# Antibody Fv variants against peptidyl-prolyl cis-trans isomerase

Target, peptidyl-prolyl cis-trans isomerase: MSNELQVVDIQPGNGKEVVKGALITTQYNGFLEDGTKFDSSYDRGRPFQCVIGTGRVIKGWDQGLMGMKVGGKRKLFVPAHLAYGDRQIGAHIKPNSNLIFEIELLEVLTRDD

Starting Fv, numbered sequentially along each chain: VH: QVQLVQSGAEVKKPGASVKVSCKASGYTFTGYDIHWVRQAPGQGLEWMGYIDPKYGYTNYHQNFKDRVTMTRDTSISTAYMELSRLRSDDTAVYYCARRGAPLSAEDDDIPWGQGTTVTVSS VL: DIVMSQSPSSLSASVGDRVTITCKSSQSIYDSNFDKNFLAWYQQKPGKSPKLLIYWASTRASGVPDRFSGSGSGTDFTLTISSLQPEDFATYYCQQKRSGYTFGQGTKLEIK

Here is the predicted structure of the unmutated complex.
Amino acid sequence: MSNELQVVDIQPGNGKEVVKGALITTQYNGFLEDGTKFDSSYDRGRPFQCVIGTGRVIKGWDQGLMGMKVGGKRKLFVPAHLAYGDRQIGAHIKPNSNLIFEIELLEVLTRDD
Amino acid sequence: QVQLVQSGAEVKKPGASVKVSCKASGYTFTGYDIHWVRQAPGQGLEWMGYIDPKYGYTNYHQNFKDRVTMTRDTSISTAYMELSRLRSDDTAVYYCARRGAPLSAEDDDIPWGQGTTVTVSS
Amino acid sequence: DIVMSQSPSSLSASVGDRVTITCKSSQSIYDSNFDKNFLAWYQQKPGKSPKLLIYWASTRASGVPDRFSGSGSGTDFTLTISSLQPEDFATYYCQQKRSGYTFGQGTKLEIK
Repeated sequence: MSNELQVVDIQPGNGKEVVKGALITTQYNGFLEDGTKFDSSYDRGRPFQCVIGTGRVIKGWDQGLMGMKVGGKRKLFVPAHLAYGDRQIGAHIKPNSNLIFEIELLEVLTRDD
Repeated sequence: QVQLVQSGAEVKKPGASVKVSCKASGYTFTGYDIHWVRQAPGQGLEWMGYIDPKYGYTNYHQNFKDRVTMTRDTSISTAYMELSRLRSDDTAVYYCARRGAPLSAEDDDIPWGQGTTVTVSS
Repeated sequence: DIVMSQSPSSLSASVGDRVTITCKSSQSIYDSNFDKNFLAWYQQKPGKSPKLLIYWASTRASGVPDRFSGSGSGTDFTLTISSLQPEDFATYYCQQKRSGYTFGQGTKLEIK
């Protein structure tokens, strides 16, 4: 995996666009490079909601979801320095792990943009 | 109204094991991590580890890694902490606490259980 | 392990005083991936579970009075109570979450 974030649109959306500070609602799967699933909103039974572009999620999300439109599906290849860096996360995400996300955007809410 | 209700007080002899339960209500149990923290009489808080209840992933503090097992039963929204080979210095109040999963940096609401007193004496 | 050291171990103060408690980590707890210092402050009253006051070093948790504030970065952190109230007597703990979730040893605040 390169040292850069890679963003692949699987399905373009046609709805409201993600902008910095928006409240977004997503479904996602997260994988290690070996294909091991380490997290999934589908498995947890609820969509994941966050404010985007403001450091409330990993940098790979803040950067990689910008400009995505509701209805879209996107795959992110996230190098470790844009994910968890040198942190160990549980027993399964080792330091300096690159991550792969499949993300579907369900909703974008903005205030005064 | 998020609640974490823990099992009752335990008295154990050295060498035995104890299993403390933490029953969650008022939220989606598999959506958050459960942490375990203990506090010996007159002492500070000591983090023991956590479990991700959906996947069963654990992270244990090195001091407990050889003696602690954290598990859960998602059908009854309950997390468990088992500590084996008990010693008198394991006498403490044991707390469970709910924390957010690692994807989000948000950590603004941490509900705690009421605590479970474990006394280890000969 | 990241060791968290609090100072002082105890202090006494009067209602209305400004109180400062410090916490020092053995290594930086700044996380460049989130651009946050992974430091929290908790209040614990006798016989009760801890209560979160501050997270990300300086962000007040919901429902926490404005008199509680946090500051600092890297390895040096401070909890300030700007005007001490009778209900603030308690033991205060810092906690890091950069690597594990270790606590400081606590600071007991007694109100004269």

All structures and binding outcomes here are computed, not measured.

## Heavy CDR3 and its surroundings

The first variant combines heavy N to H at position 59 with heavy L to F at position 103. N59 has no stable target contact, while L103 nestles among target Y28, F48, I58, W61 and F101. Evaluated against the starting design, the initial reference, the predicted effect on binding is unfavorable. H59 also makes no lasting contact, and F103 packs against target Y84 but loses I58 and F101, suggesting that a ring fits this pocket less well.

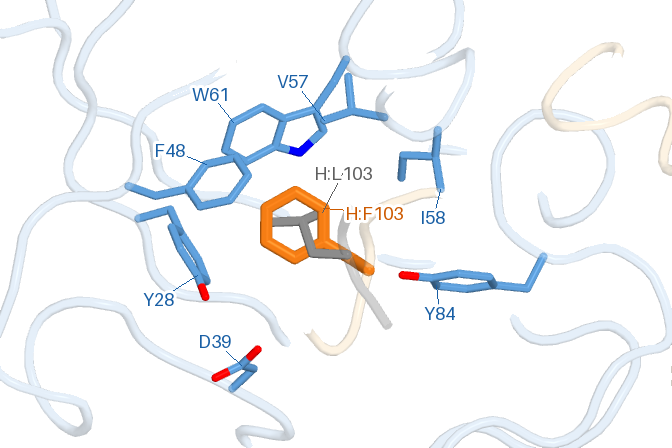
Heavy L to F at position 103 among target Y28, F48, I58 and W61, with the old side chain gray, the new one orange and the target blue. Here and below, any dashes link polar atoms that lie close in one sampled model; the text counts only contacts that most of the models share.

Heavy S to Q at position 104 comes with light K to S at position 97. S104 rests on target F48, and the K97 backbone hydrogen-bonds to target R87. Predicted binding comes out stronger, making this the reference. S97 keeps the backbone bond, Q104 only grazes target F48 and R56, and other heavy residues gain packing on target R44 and R46. Neither mutation can be credited alone.

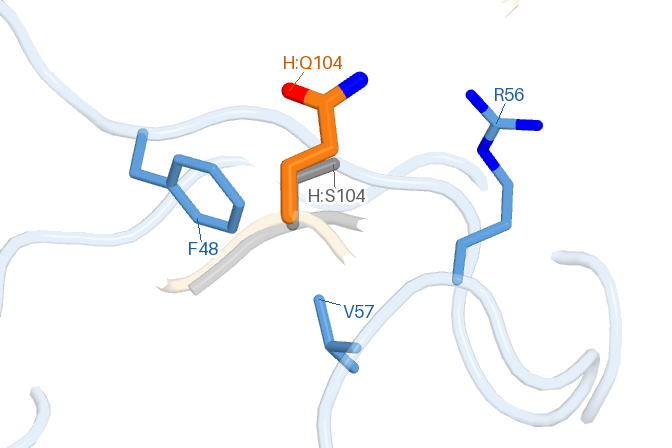
Heavy S to Q at position 104 beside target F48, R56 and V57.

## Heavy CDR1 and CDR2

Heavy K to W at position 54 is paired with heavy Y to V at position 57. K54 contacts target D43 and R44, while Y57 hydrogen-bonds to target G90 and covers A91. Affinity is predicted to sink far below the reference. W54 keeps D43 but loses R44, and V57 scarcely reaches A91; either loss could contribute.

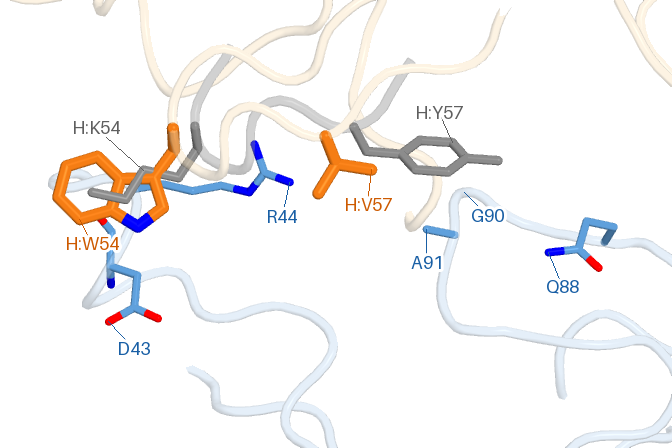
Heavy K to W at position 54 and Y to V at position 57, with target D43, R44, G90 and A91.

Heavy G to E at position 31 replaces a glycine that brushes target R44 and R46. If the binder takes it on, engagement is expected to be severely impaired. The complex cannot be modelled reliably, so contacts offer no explanation, although the site may lack room for a side chain.

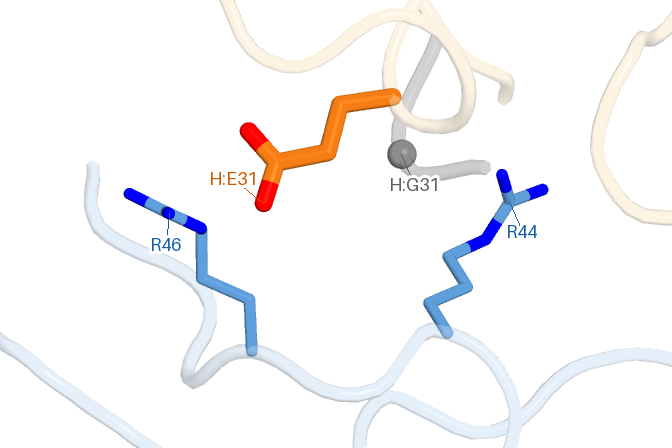
Heavy G to E at position 31 near target R44 and R46.

Heavy K to A at position 54 shortens the lysine that lies against target D43 and R44 and bonds to the D43 backbone. The modelled complex appears far more stable and becomes the reference. A54 gives up D43 but packs against R44, as heavy T30 now does too. Removing a positive charge beside that arginine plausibly helps.

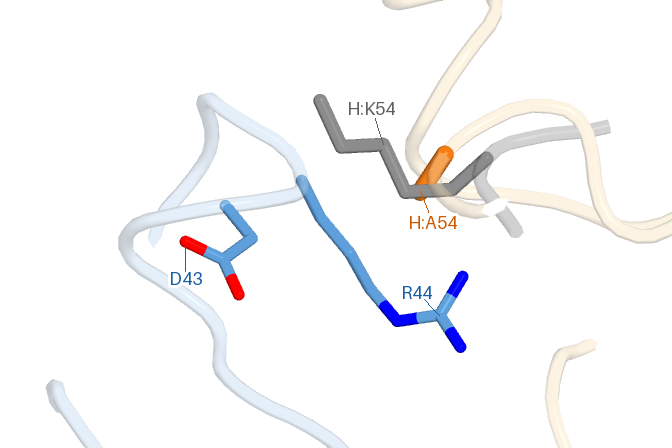
Heavy K to A at position 54 beside target D43 and R44.

## Light CDR1 and the heavy loops

Light N to W at position 33 replaces an asparagine that hydrogen-bonds to the target H81 backbone and touches A83 and Y84. The computed call on binding is strongly unfavorable. W33 lies against target H81, Y84 and G85 and bonds to K59 through its backbone, but the H81 bond and A83 contact disappear. The indole may be too bulky for this loop.

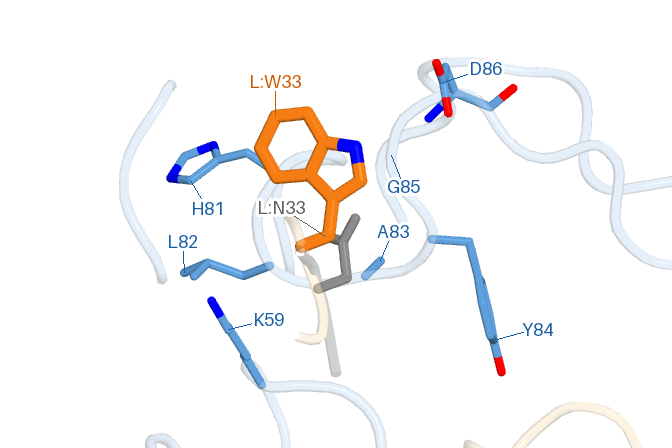
Light N to W at position 33 with target K59, H81, A83, Y84 and G85.

Heavy D to Q at position 108 neutralizes a CDR3 residue in marginal contact with target R56. Predicted binding comes out about equal to the reference, which stays. Q108 is just as peripheral, probably explaining the indifference.

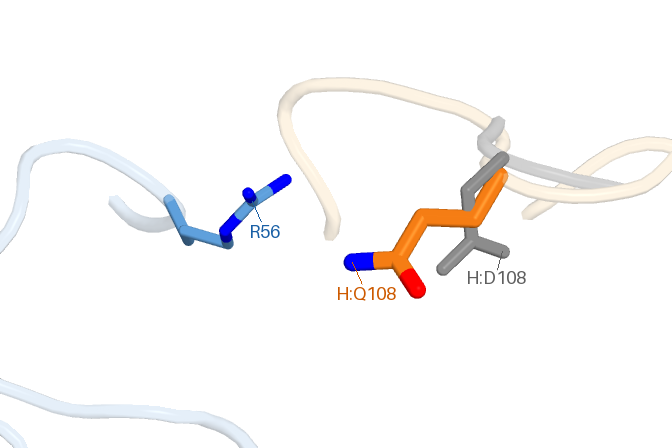
Heavy D to Q at position 108 near target R56.

Heavy Y to R at position 55 accompanies light Y to K at position 55. The heavy tyrosine packs against target D39 and D43 and hydrogen-bonds to S40 and D43; the light one, in the framework, bonds to target R56. Predicted affinity probably falls below the reference. Heavy R55 forms a salt bridge with D43 but approaches the target's like-charged K37, while light K55 loses contact. Either could be costly.

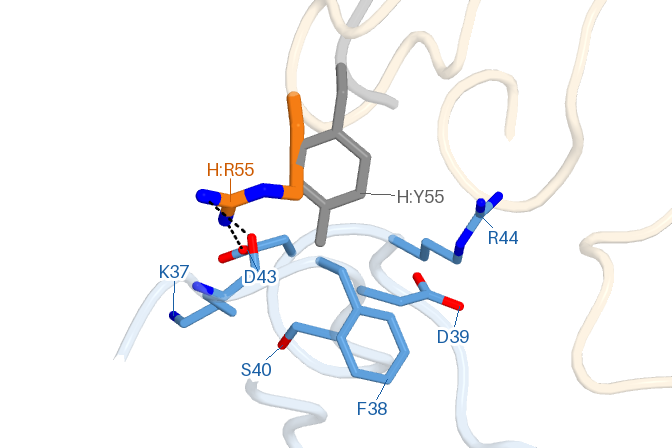
Heavy Y to R at position 55 with target K37, D39, S40 and D43.

Heavy A to W at position 105 joins light N to Y at position 33. A105 touches target R56 and bonds to it backbone to backbone, while N33 contacts target H81, A83 and Y84. Engagement is expected to be preserved, and the reference stands. Both residues lose their hydrogen bonds, with W105 lying against target R56 and V57, and Y33 against target H81, G85 and D86. New packing may offset the losses.

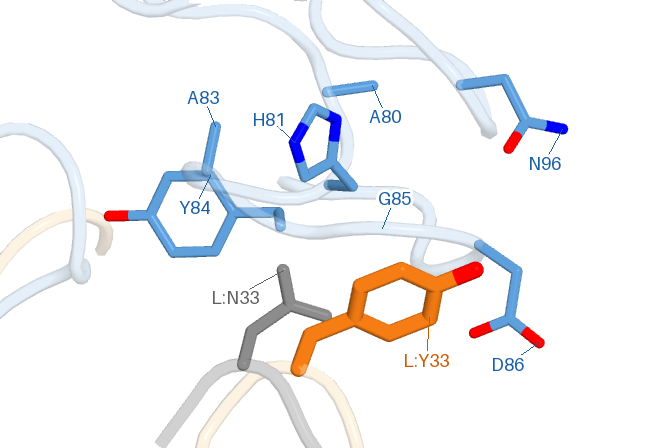
Light N to Y at position 33 beside target H81, G85 and D86.

## The heavy chain along target D39 to R46

Heavy A to G at position 54 and Y to E at position 55 alter the alanine on target R44 and the tyrosine on target D39, S40 and D43. The modelled complex appears far less stable than the reference. G54 makes no persistent contact, and E55 only skims target F38 and H92. Lost packing and repulsion from the aspartates are plausible causes.

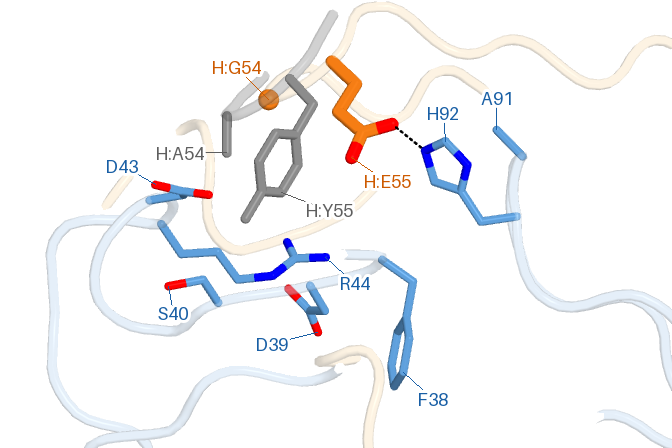
Heavy A to G at position 54 and Y to E at position 55, with target D39, D43, R44 and H92.

Heavy G to P at position 31 comes with heavy Y to W at position 32. The G31 backbone bonds to target R46, and Y32 leans on the same arginine. The predicted effect on binding is strongly unfavorable. P31 packs against target R44 and R46 without the hydrogen bond, and W32 has no settled contact. Proline may distort the loop, though its effect is not isolated.

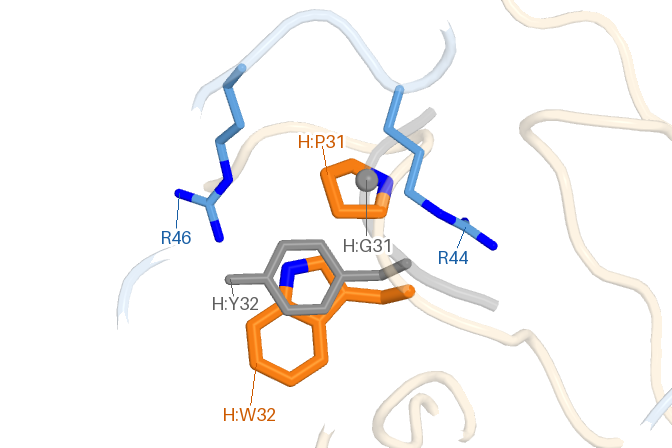
Heavy G to P at position 31 and Y to W at position 32, beside target R44 and R46.

Heavy Y to E at position 55 is now paired with heavy A to P at position 101. Y55 engages target D39, S40 and D43, whereas A101 hardly reaches target R44. Predicted binding comes out far weaker than for the reference. P101 remains marginal, and E55 trades the tyrosine's contacts for a hydrogen bond to target H92, consistent with an acid avoiding an acidic patch.

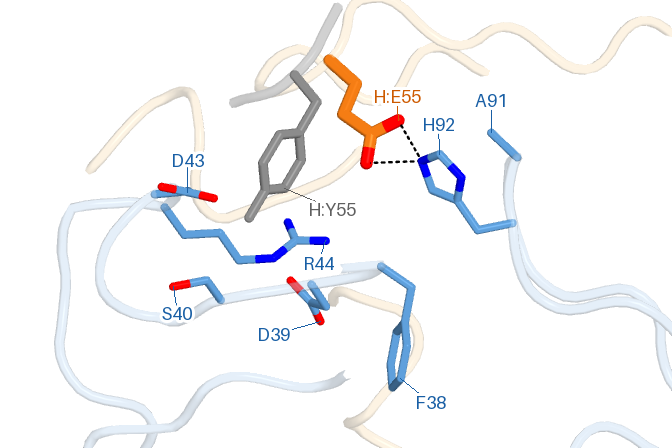
Heavy Y to E at position 55 with target D39, S40, D43 and H92.

## The hydrophobic pocket and its rim

Heavy Y to Q at position 32 accompanies heavy A to P at position 105. Y32 rests on target R46, and A105 packs against and bonds to target R56. Predicted affinity probably rises above the reference, and both mutations are carried forward. Q32 and P105 only brush target R44 and R56, respectively, but heavy L103 gains packing on target I58, and heavy Q104 on target F48 and R56. The benefit may be indirect, through a better-seated CDR3.

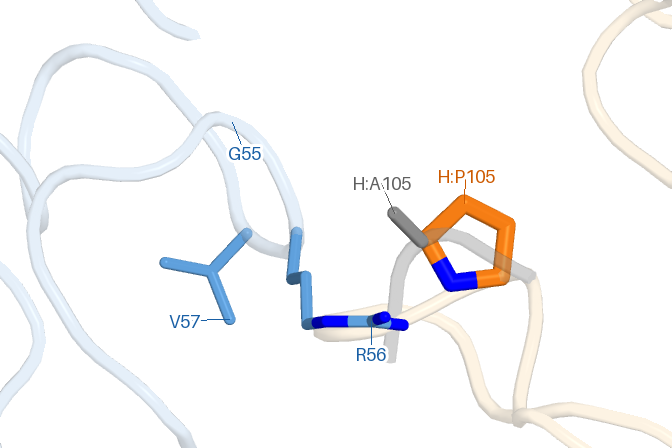
Heavy A to P at position 105 beside target G55, R56 and V57.

Heavy Y to K at position 55 and L to K at position 103 replace the tyrosine on target D39, S40 and D43 and the leucine in the pocket. With both, engagement is expected to be greatly impaired. K55 makes only a salt bridge to D43, while K103 bonds to target Y28 but loses I58 and F101. Burying a charge and removing the ring probably both carry a cost.

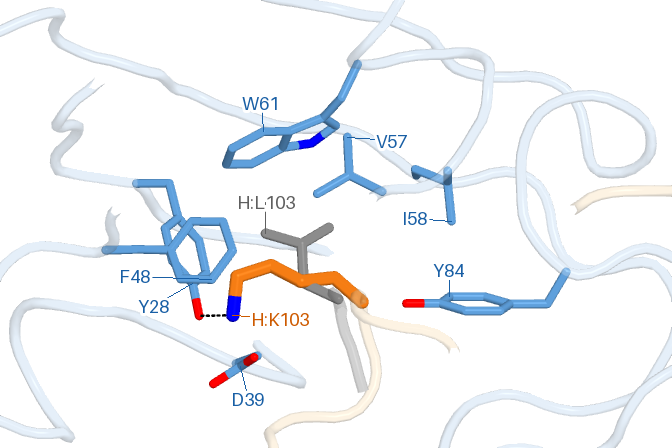
Heavy L to K at position 103 among target Y28, F48, I58 and W61.

## Light CDR1 and heavy CDR2

Light F to D at position 38 changes a residue in faint contact with target R87. The modelled complex appears as stable as the reference, which is retained. D38 forms a salt bridge with R87, whose benefit may be cancelled by the cost of shedding water.

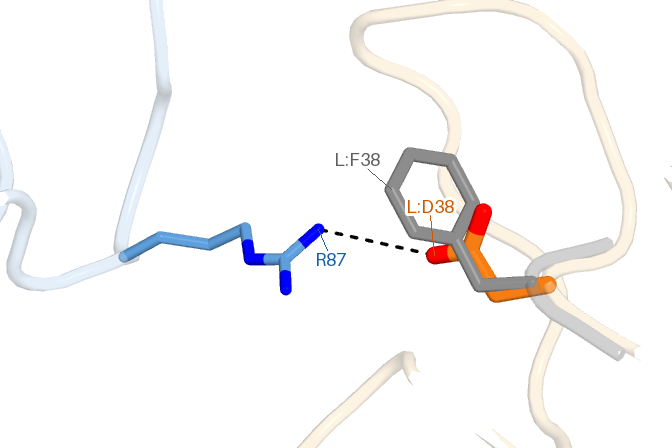
Light F to D at position 38 beside target R87.

Heavy Y to K at position 55 is combined with light N to W at position 33. Y55 contacts target D39, S40 and D43, and N33 contacts target H81, A83 and Y84. The computed call on binding is strongly unfavorable. K55 again reaches only D43, while W33 packs against target H81 and G85 and swaps the H81 bond for a backbone bond to target K59. Tryptophan alone is already predicted to hurt, so the lysine's share is unclear.

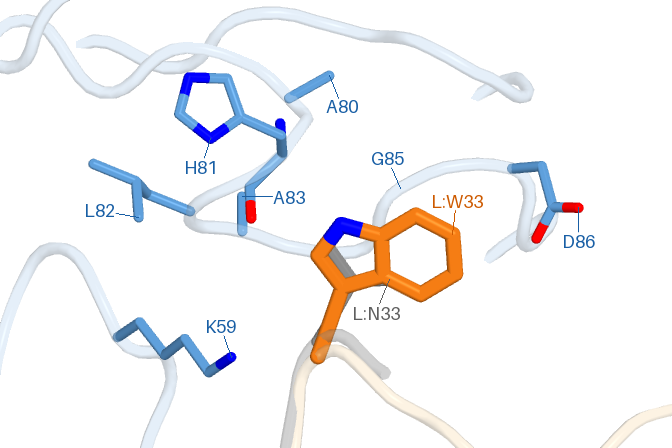
Light N to W at position 33 with target K59, H81 and G85.

## The whole interface

The best design carries heavy Q32, A54, Q104 and P105 with light S97, and is predicted to bind far better than the start.

Its sequence: VH: QVQLVQSGAEVKKPGASVKVSCKASGYTFTGQDIHWVRQAPGQGLEWMGYIDPAYGYTNYHQNFKDRVTMTRDTSISTAYMELSRLRSDDTAVYYCARRGAPLQPEDDDIPWGQGTTVTVSS VL: DIVMSQSPSSLSASVGDRVTITCKSSQSIYDSNFDKNFLAWYQQKPGKSPKLLIYWASTRASGVPDRFSGSGSGTDFTLTISSLQPEDFATYYCQQSRSGYTFGQGTKLEIK

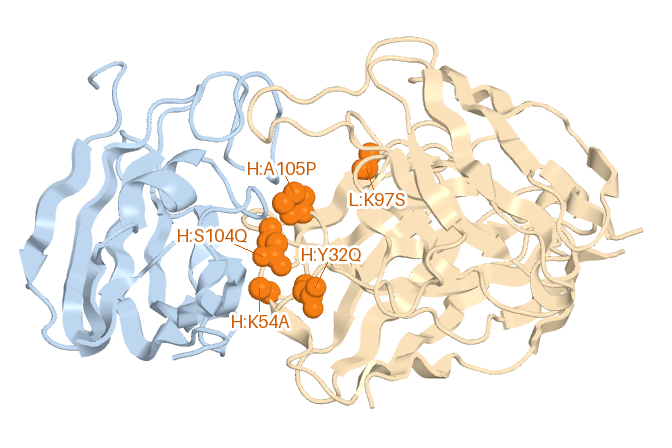
The final complex, with the target pale blue, the binder pale orange and side chains that differ from the start as orange spheres.

The predictions favor an aliphatic side chain, leucine, at heavy 103 in the hydrophobic pocket, and tyrosine at heavy 55 to pack and hydrogen-bond along target D39, S40 and D43. Beside target R44 and R46 they favor small residues, glycine at heavy 31 and alanine at heavy 54, with heavy D52 supplying a salt bridge. Heavy Y57 covers target G90 and A91. On the light chain, compact, polar N33 and aromatic F34 meet target Y84, while D31 and R98 pair with target R87 and D86.

The predictions disfavor glutamate at heavy 31 and tryptophan at light 33. On the evidence of paired mutations only, they also disfavor charge at heavy 55, phenylalanine or lysine at heavy 103, and proline at heavy 31. An added salt bridge at the rim brings no predicted gain by itself.